Interviewer: A tyrosine sits on a helix of our target, the AsnC/Lrp ligand binding domain-containing transcription regulator from Alphaproteobacteria. We start with a 73-residue minibinder.

The target is: MTCLFVQIRCRPGTAYEVAAQIVMREIHSELYSTSGDFDLMMKLYVSNGEDIGMFINDNLLNIDGIERTYTIQTFKAF

The starting binder is: GLRLLFKIRRRPDDGGDDDGEDVIEFEVELEDEDTGERRTYRRVVPASTSREEIAREFLRFLDSAEARFARLQ

The predicted pose of the binder on its target:
């Protein structure tokens, strides 16, 4: 499994509904609201060898309210 | 104004060894930006709860926390 962090920017006023939609899709291990340029931070795991870009497109980018995502792929922790 | 930050995560139930099922934990921090008053509220639901129901409970939890916070002043 590969651990990902995805930063999500939402249209103003949509972050709660976007968070609810992410919950319904059950793709995250943790979901946070954040301050700054992004509204949400999501932690999730994908299978090794997964096409991460396609996974994000198929599972996140069709949620109404999401304007941008940035994916941070992790390497093994020390 | 009112500042609201939340977290949703799946975790093992605190009350058990390995025979407890996982829970979905909601946490919200509310701050009144004018007074500096701050409170944190938490709720758990069983991870076996349907995804649709978890999403509904999350939104209800946020509404309830805001109402409880408003009653403080």
């Amino acid at each position: 499994m590969t651990c990902l962090f995805v930063q999500i920017r939402c249209r103003p006023g949509t972050a709660y509904e976007v968070a609810a939609q992410i919950v319904m899709r059950e793709i995250h291990s943790e979901l946070y609201s954040t301050s700054g340029d992004f509204d949400l931070m999501m932690k999730l795991y994908v299978s090794n060898g997964e096409d991460i870009g396609m996974f994000i497109n198929d599972n996140l980018l069709n949620i109404d309210g999401i304007e941008r995502t940035y994916t941070i792929q992790t390497f093994k922790a020390f | 104004g009112l500042r609201l930050l939340f977290k949703i995560r799946r975790r093992p139930d605190d009350g058990g060894d390995d025979d407890g099922e996982d829970v979905i934990e909601f946490e919200v921090e509310l701050e009144d930006e004018d007074t500096g008053e701050r409170r944190t509220y938490r709720r758990v639901v069983p991870a076996s709860t349907s995804r649709e129901e978890i999403a509904r409970e999350f939104l209800r939890f946020l509404d309830s926390a805001e109402a409880r916070f408003a009653r403080l002043q």

What kind of evidence do we have?

Designer: Every structure, and every gain, loss or unchanged result, is a computational estimate and not a measurement. Each mutant is compared with the working design, the best binder so far. At the outset, that design has no reliable placement on the target.

Interviewer: What does lysine 7 to arginine do, in the binder's first strand?

Designer: It is level by the score, so lysine stays. Arg7 is modelled against the target's Tyr32, but that contact brings no predicted advantage.

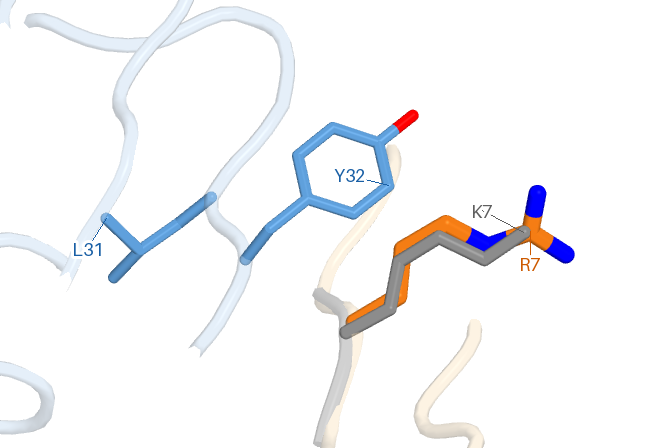
Lysine 7 to arginine near target Leu31 and Tyr32, with the old side chain gray, the new one orange and target residues blue. Throughout, dashed lines are the polar contacts of just the one model drawn; the text counts only contacts that most of the models share.

Interviewer: And leucine 4 to phenylalanine in that strand, with glutamate 52 to aspartate in the first helix?

Designer: That is a predicted loss, and we drop it. Neither version has a dependable pose, so contacts cannot explain why.

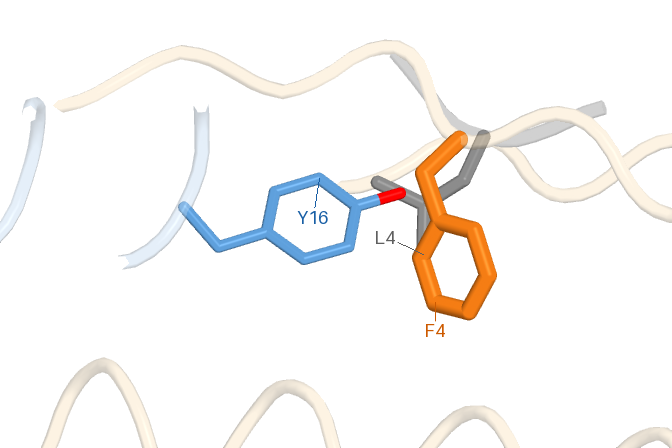
Leucine 4 to phenylalanine beside target Tyr16.

Interviewer: How about arginine 3 to lysine in the strand and glutamate 66 to aspartate in the helix?

Designer: The score is essentially unchanged, and neither is kept. Both substitutions preserve charge, and the binder's placement remains uncertain.

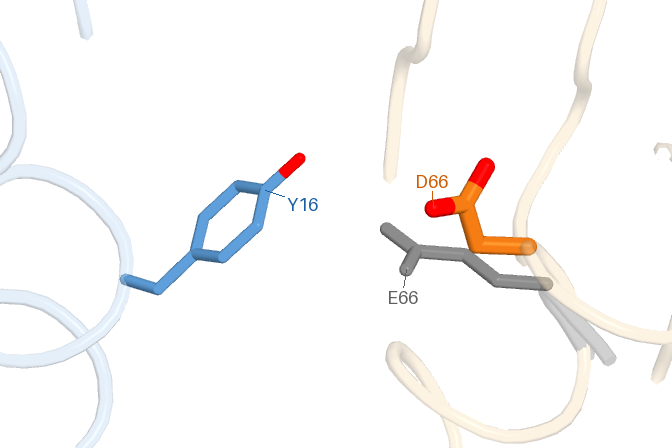
Glutamate 66 to aspartate near target Tyr16.

Interviewer: What of arginine 9 to glutamine and arginine 10 to tyrosine in the strand, plus arginine 51 to leucine in the helix?

Designer: It is roughly a tie, so the starting design stands. Removing these positive charges does not settle the pose.

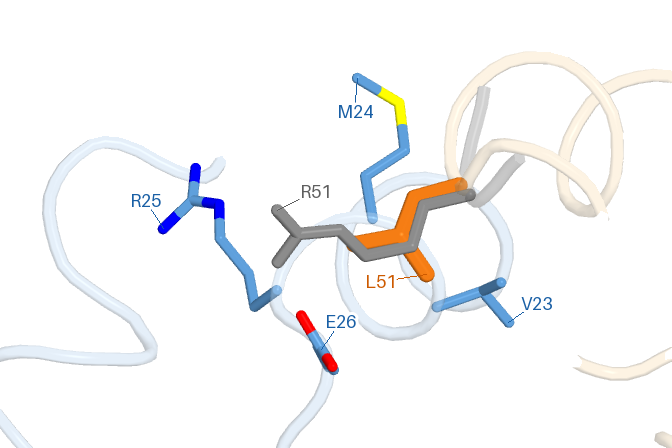
Arginine 51 to leucine with target Val23, Met24, Arg25 and Glu26.

Interviewer: And serine 50 to proline, arginine 51 to glycine and leucine 62 to methionine?

Designer: This mutant is superior by the score and becomes the working design. A credible pose now appears. Pro50, in the loop before the helix, grazes the target's Glu26, while the backbone of Gly51 hydrogen-bonds to it. Farther along the helix, Met62 rests on the target's Tyr16. Glycine may let the start of the helix approach closely, but the three substitutions cannot be judged separately.

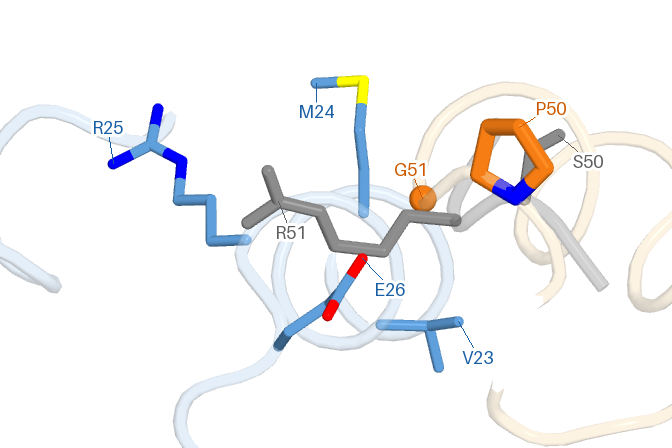
Arginine 51 to glycine and serine 50 to proline near target Val23, Met24, Arg25 and Glu26.

Interviewer: From there, what does methionine 62 to histidine do?

Designer: It gives a predicted loss, so Met62 stays. Methionine lies against the target's Tyr16, whereas with histidine the pose becomes uncertain. A flexible, nonpolar chain probably suits that aromatic surface better than a polar ring.

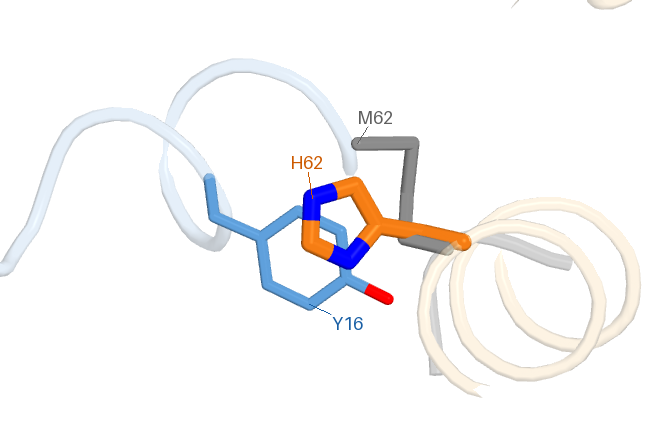
Methionine 62 to histidine beside target Tyr16.

Interviewer: What about glycine 51 to valine with alanine 55 to tryptophan, both in the helix?

Designer: The pair is far inferior by the score and is discarded. In the working design, Gly51 bonds through its backbone to the target's Glu26, and Ala55 fits against the target's Ala20. The mutant has no trustworthy placement. The helices probably sit too close for the added bulk, though either substitution could be responsible.

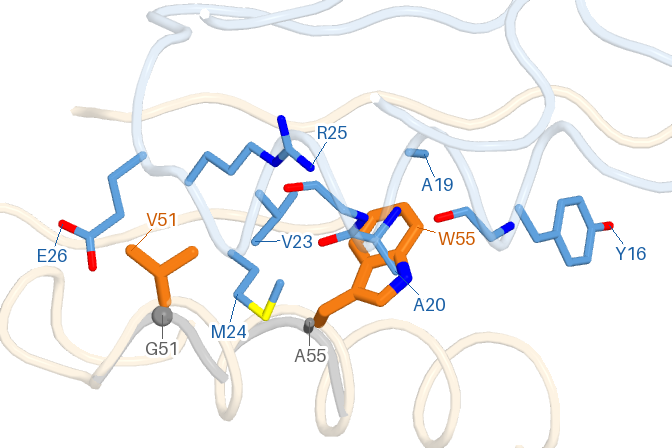
Alanine 55 to tryptophan and glycine 51 to valine, overlaid on the earlier pose, with target residues including Ala20, Met24 and Glu26.

Interviewer: And leucine 5 to aspartate, in the strand?

Designer: A predicted gain, which we carry forward. Both leucine and the negatively charged aspartate only brush the target's Ser33, so the contacts do not account for it.

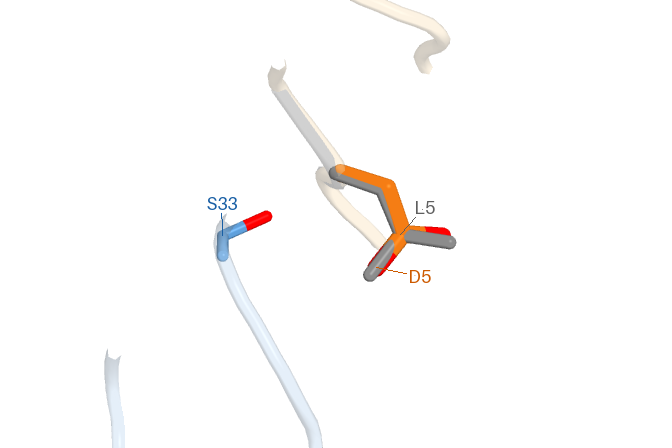
Leucine 5 to aspartate near target Ser33.

Interviewer: How does threonine 49 to arginine fare, in the loop?

Designer: It is superior by the score and joins the working design. Old and new residues alike make only marginal contact with the target's Glu26. Attraction between opposite charges might help, but no salt bridge appears.

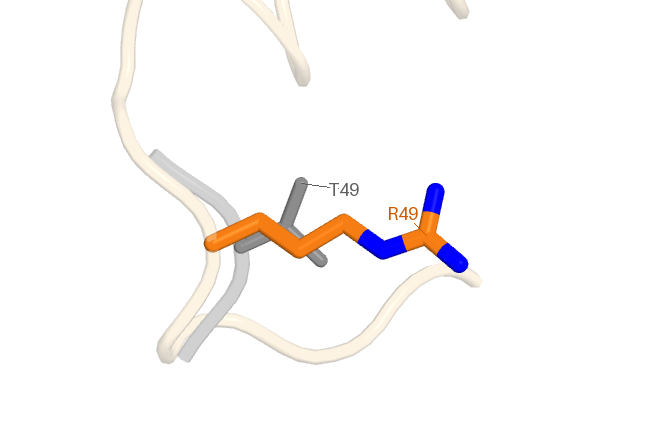
Threonine 49 to arginine, with no target residue close enough to draw.

Interviewer: What about glutamate 52 to arginine, phenylalanine 58 to leucine and leucine 59 to alanine, all in the helix?

Designer: The predicted loss is large, and none is kept. Position 52 still meets the target's Met24. Phe58 covers the target's Ala19 and Ala20, while its replacement shifts to Tyr16 and Ala20. Leu59 lies against the target's Tyr16 and Ala20, but alanine hardly reaches the tyrosine.

Elsewhere, the binder's Leu4 and Ala55 lose their packing, and its Glu66 loses a hydrogen bond to the target's Tyr16. Shrinking two hydrophobic residues plausibly loosens the interface, although the charge reversal may contribute.

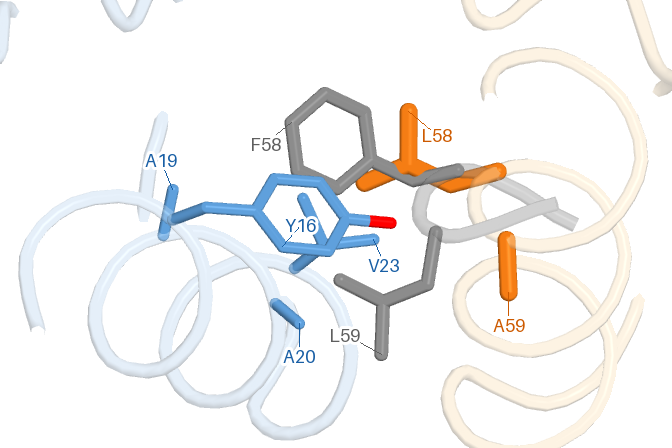
Phenylalanine 58 to leucine and leucine 59 to alanine with target Tyr16, Ala19, Ala20 and Val23.

Interviewer: And in the strand, isoleucine 8 to arginine with arginine 9 to tryptophan?

Designer: By the score, this mutant is far inferior, so we leave it. Ile8 nestles among the target's Val23, His28 and Leu31 and pairs with the Leu31 backbone, while Arg9 lies along the target's Glu30. With both changed, the pose is no longer reliable. Burying a charge in isoleucine's place is a likely cost, but tryptophan's effect is not isolated.

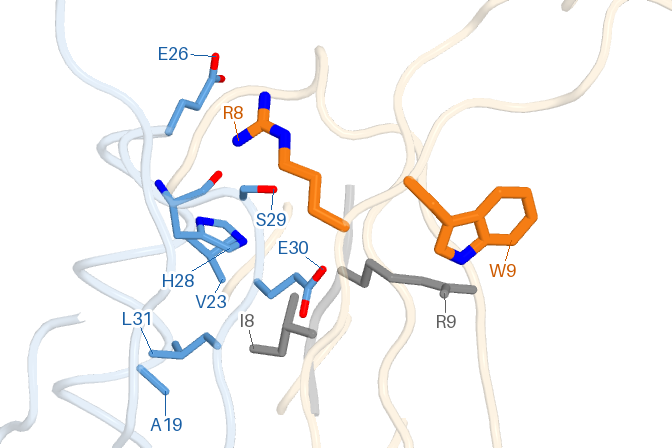
Isoleucine 8 to arginine and arginine 9 to tryptophan, overlaid on the earlier pose, with target residues including Val23, His28, Glu30 and Leu31.

Interviewer: What comes of lysine 7 to alanine with methionine 62 to leucine?

Designer: Together they give a predicted gain, and both enter the working design. Ala7 still contacts the target's Tyr32, and the restored Leu62 keeps nonpolar contact with the target's Tyr16. The binder's Arg9 gains a hydrogen bond to Tyr32, while its Glu66 loses the one to Tyr16. Trimming lysine may give Arg9 room, though leucine could also matter.

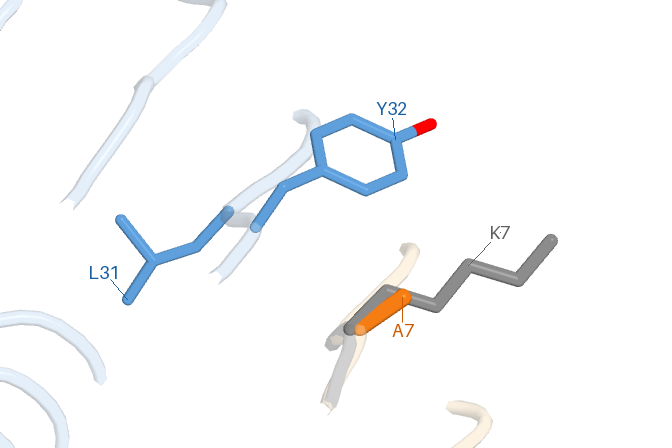
Lysine 7 to alanine beside target Leu31 and Tyr32.

Interviewer: And phenylalanine 6 to valine, arginine 10 to leucine and glutamate 52 to lysine?

Designer: That is a large predicted loss, and the working design stays. From the strand, Phe6 reaches the target's Tyr16, Ala19, Ser33 and Leu40. Valine retains only Tyr16 as a packing partner, and the binder's Leu59 loses that tyrosine. Backbone bonds from positions 6 and 10 to the target's Ser33 and Ser29 survive, Leu10 adds contact with Ser29, and Lys52 still meets the target's Met24. I suspect strand pairing cannot make up for the missing ring, though three residues change at once.

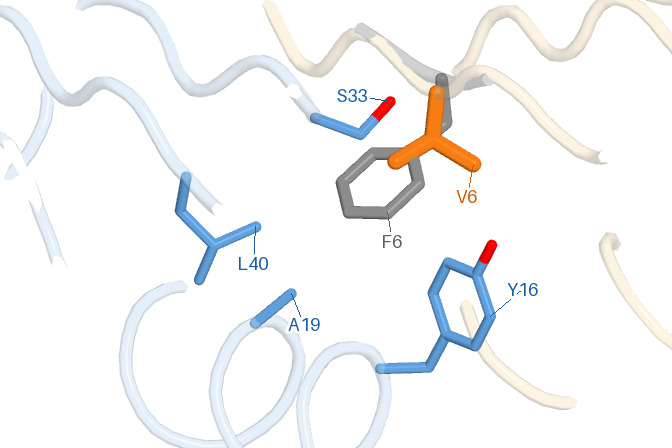
Phenylalanine 6 to valine among target Tyr16, Ala19, Ser33 and Leu40.

Interviewer: What about phenylalanine 6 to histidine with arginine 9 to alanine?

Designer: It is far inferior by the score and is set aside. No dependable pose remains. Histidine is smaller and more polar than Phe6, which probably suits that largely hydrophobic pocket poorly. Alanine also removes the side chain that lies on the target's Glu30 and bonds to its Tyr32, so both may contribute.

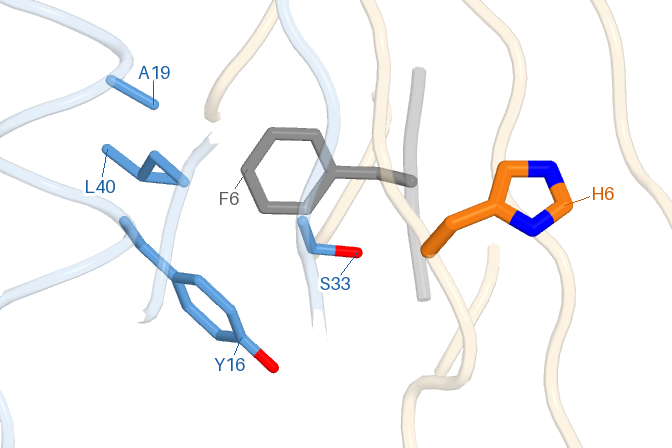
Phenylalanine 6 to histidine, overlaid on the earlier pose, with target Tyr16, Ala19, Ser33 and Leu40.

Interviewer: How do isoleucine 54 to lysine and arginine 60 to alanine fare, in the helix?

Designer: They bring a predicted gain and are both kept. Ile54 touches the target's Val23, whereas Lys54 lies against the target's Glu26 and forms a salt bridge with it. The binder's Ile8 also picks up contact with the target's His28. Position 60 has no lasting target contact either way, making the charge pair the likelier, though unproven, explanation.

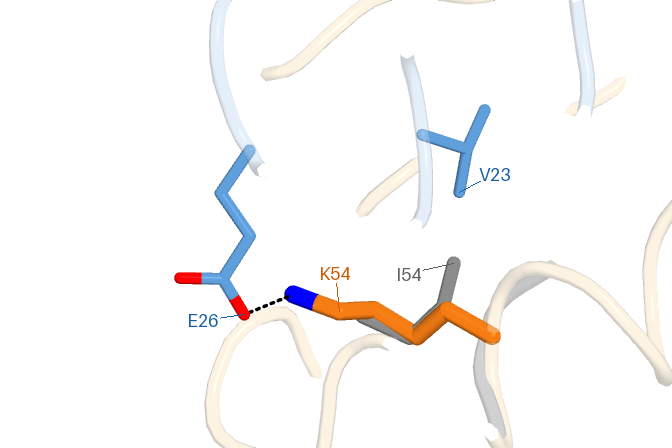
Isoleucine 54 to lysine with target Val23 and Glu26.

Interviewer: And glycine 15 to glutamate in a loop, with glycine 51 to arginine and lysine 54 to isoleucine?

Designer: This mutant is inferior by the score and is not adopted. Position 15 makes no consistent contact in either form. Gly51 by now only skims the target's Val23, Met24 and Glu26. Arg51 presses against the latter two, bonding to the Met24 backbone and forming a salt bridge with Glu26. Meanwhile, position 54 trades its own bridge for Val23, the binder's Ala55 gains Val23, and its Ile8 loses the target's His28. The new contacts apparently do not repay what is given up.

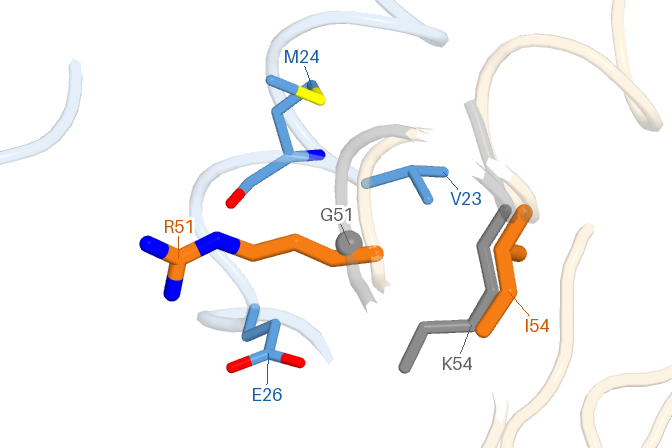
Glycine 51 to arginine and lysine 54 to isoleucine near target Val23, Met24 and Glu26.

Interviewer: Which design comes out best overall?

Designer: The working design that acquires Lys54 and Ala60, which also carries Asp5, Ala7, Arg49, Pro50 and Gly51. It is far superior to the start by the score, with a confidently predicted interface.

Its sequence is: GLRLDFAIRRRPDDGGDDDGEDVIEFEVELEDEDTGERRTYRRVVPASRPGEEKAREFLAFLDSAEARFARLQ

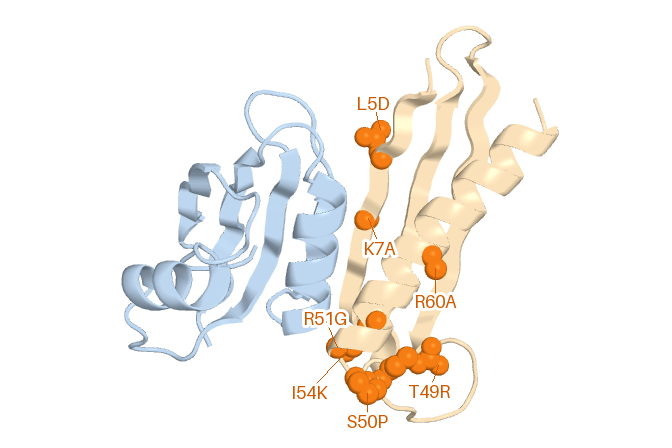
The final complex, with the target pale blue, the binder pale orange and side chains that differ from the start as orange spheres.

Interviewer: So what does this target want from a binder?

Designer: The predictions favor a strand and a helix working together. Binder positions 6, 8 and 10 pair through their backbones with the target's Ser33, Leu31 and Ser29. That strand does best with a large nonpolar ring at Phe6 and a branched hydrophobic chain at Ile8, while small Ala7 and hydrogen-bonding Arg9 meet the target's Tyr32.

The binder's nonpolar Leu4, Leu59 and Leu62 gather around the target's Tyr16, and its Phe58 covers the target's Ala19 and Ala20. Small residues are favored at binder positions 51 and 55, with Glu52 against the target's Met24 and a positive Lys54 facing the target's Glu26.

Much of this evidence comes from combined substitutions, but the predictions argue against bulk at 51 and 55, shrinking 6, 58 or 59, and polar or charged side chains at 6, 8 or 62.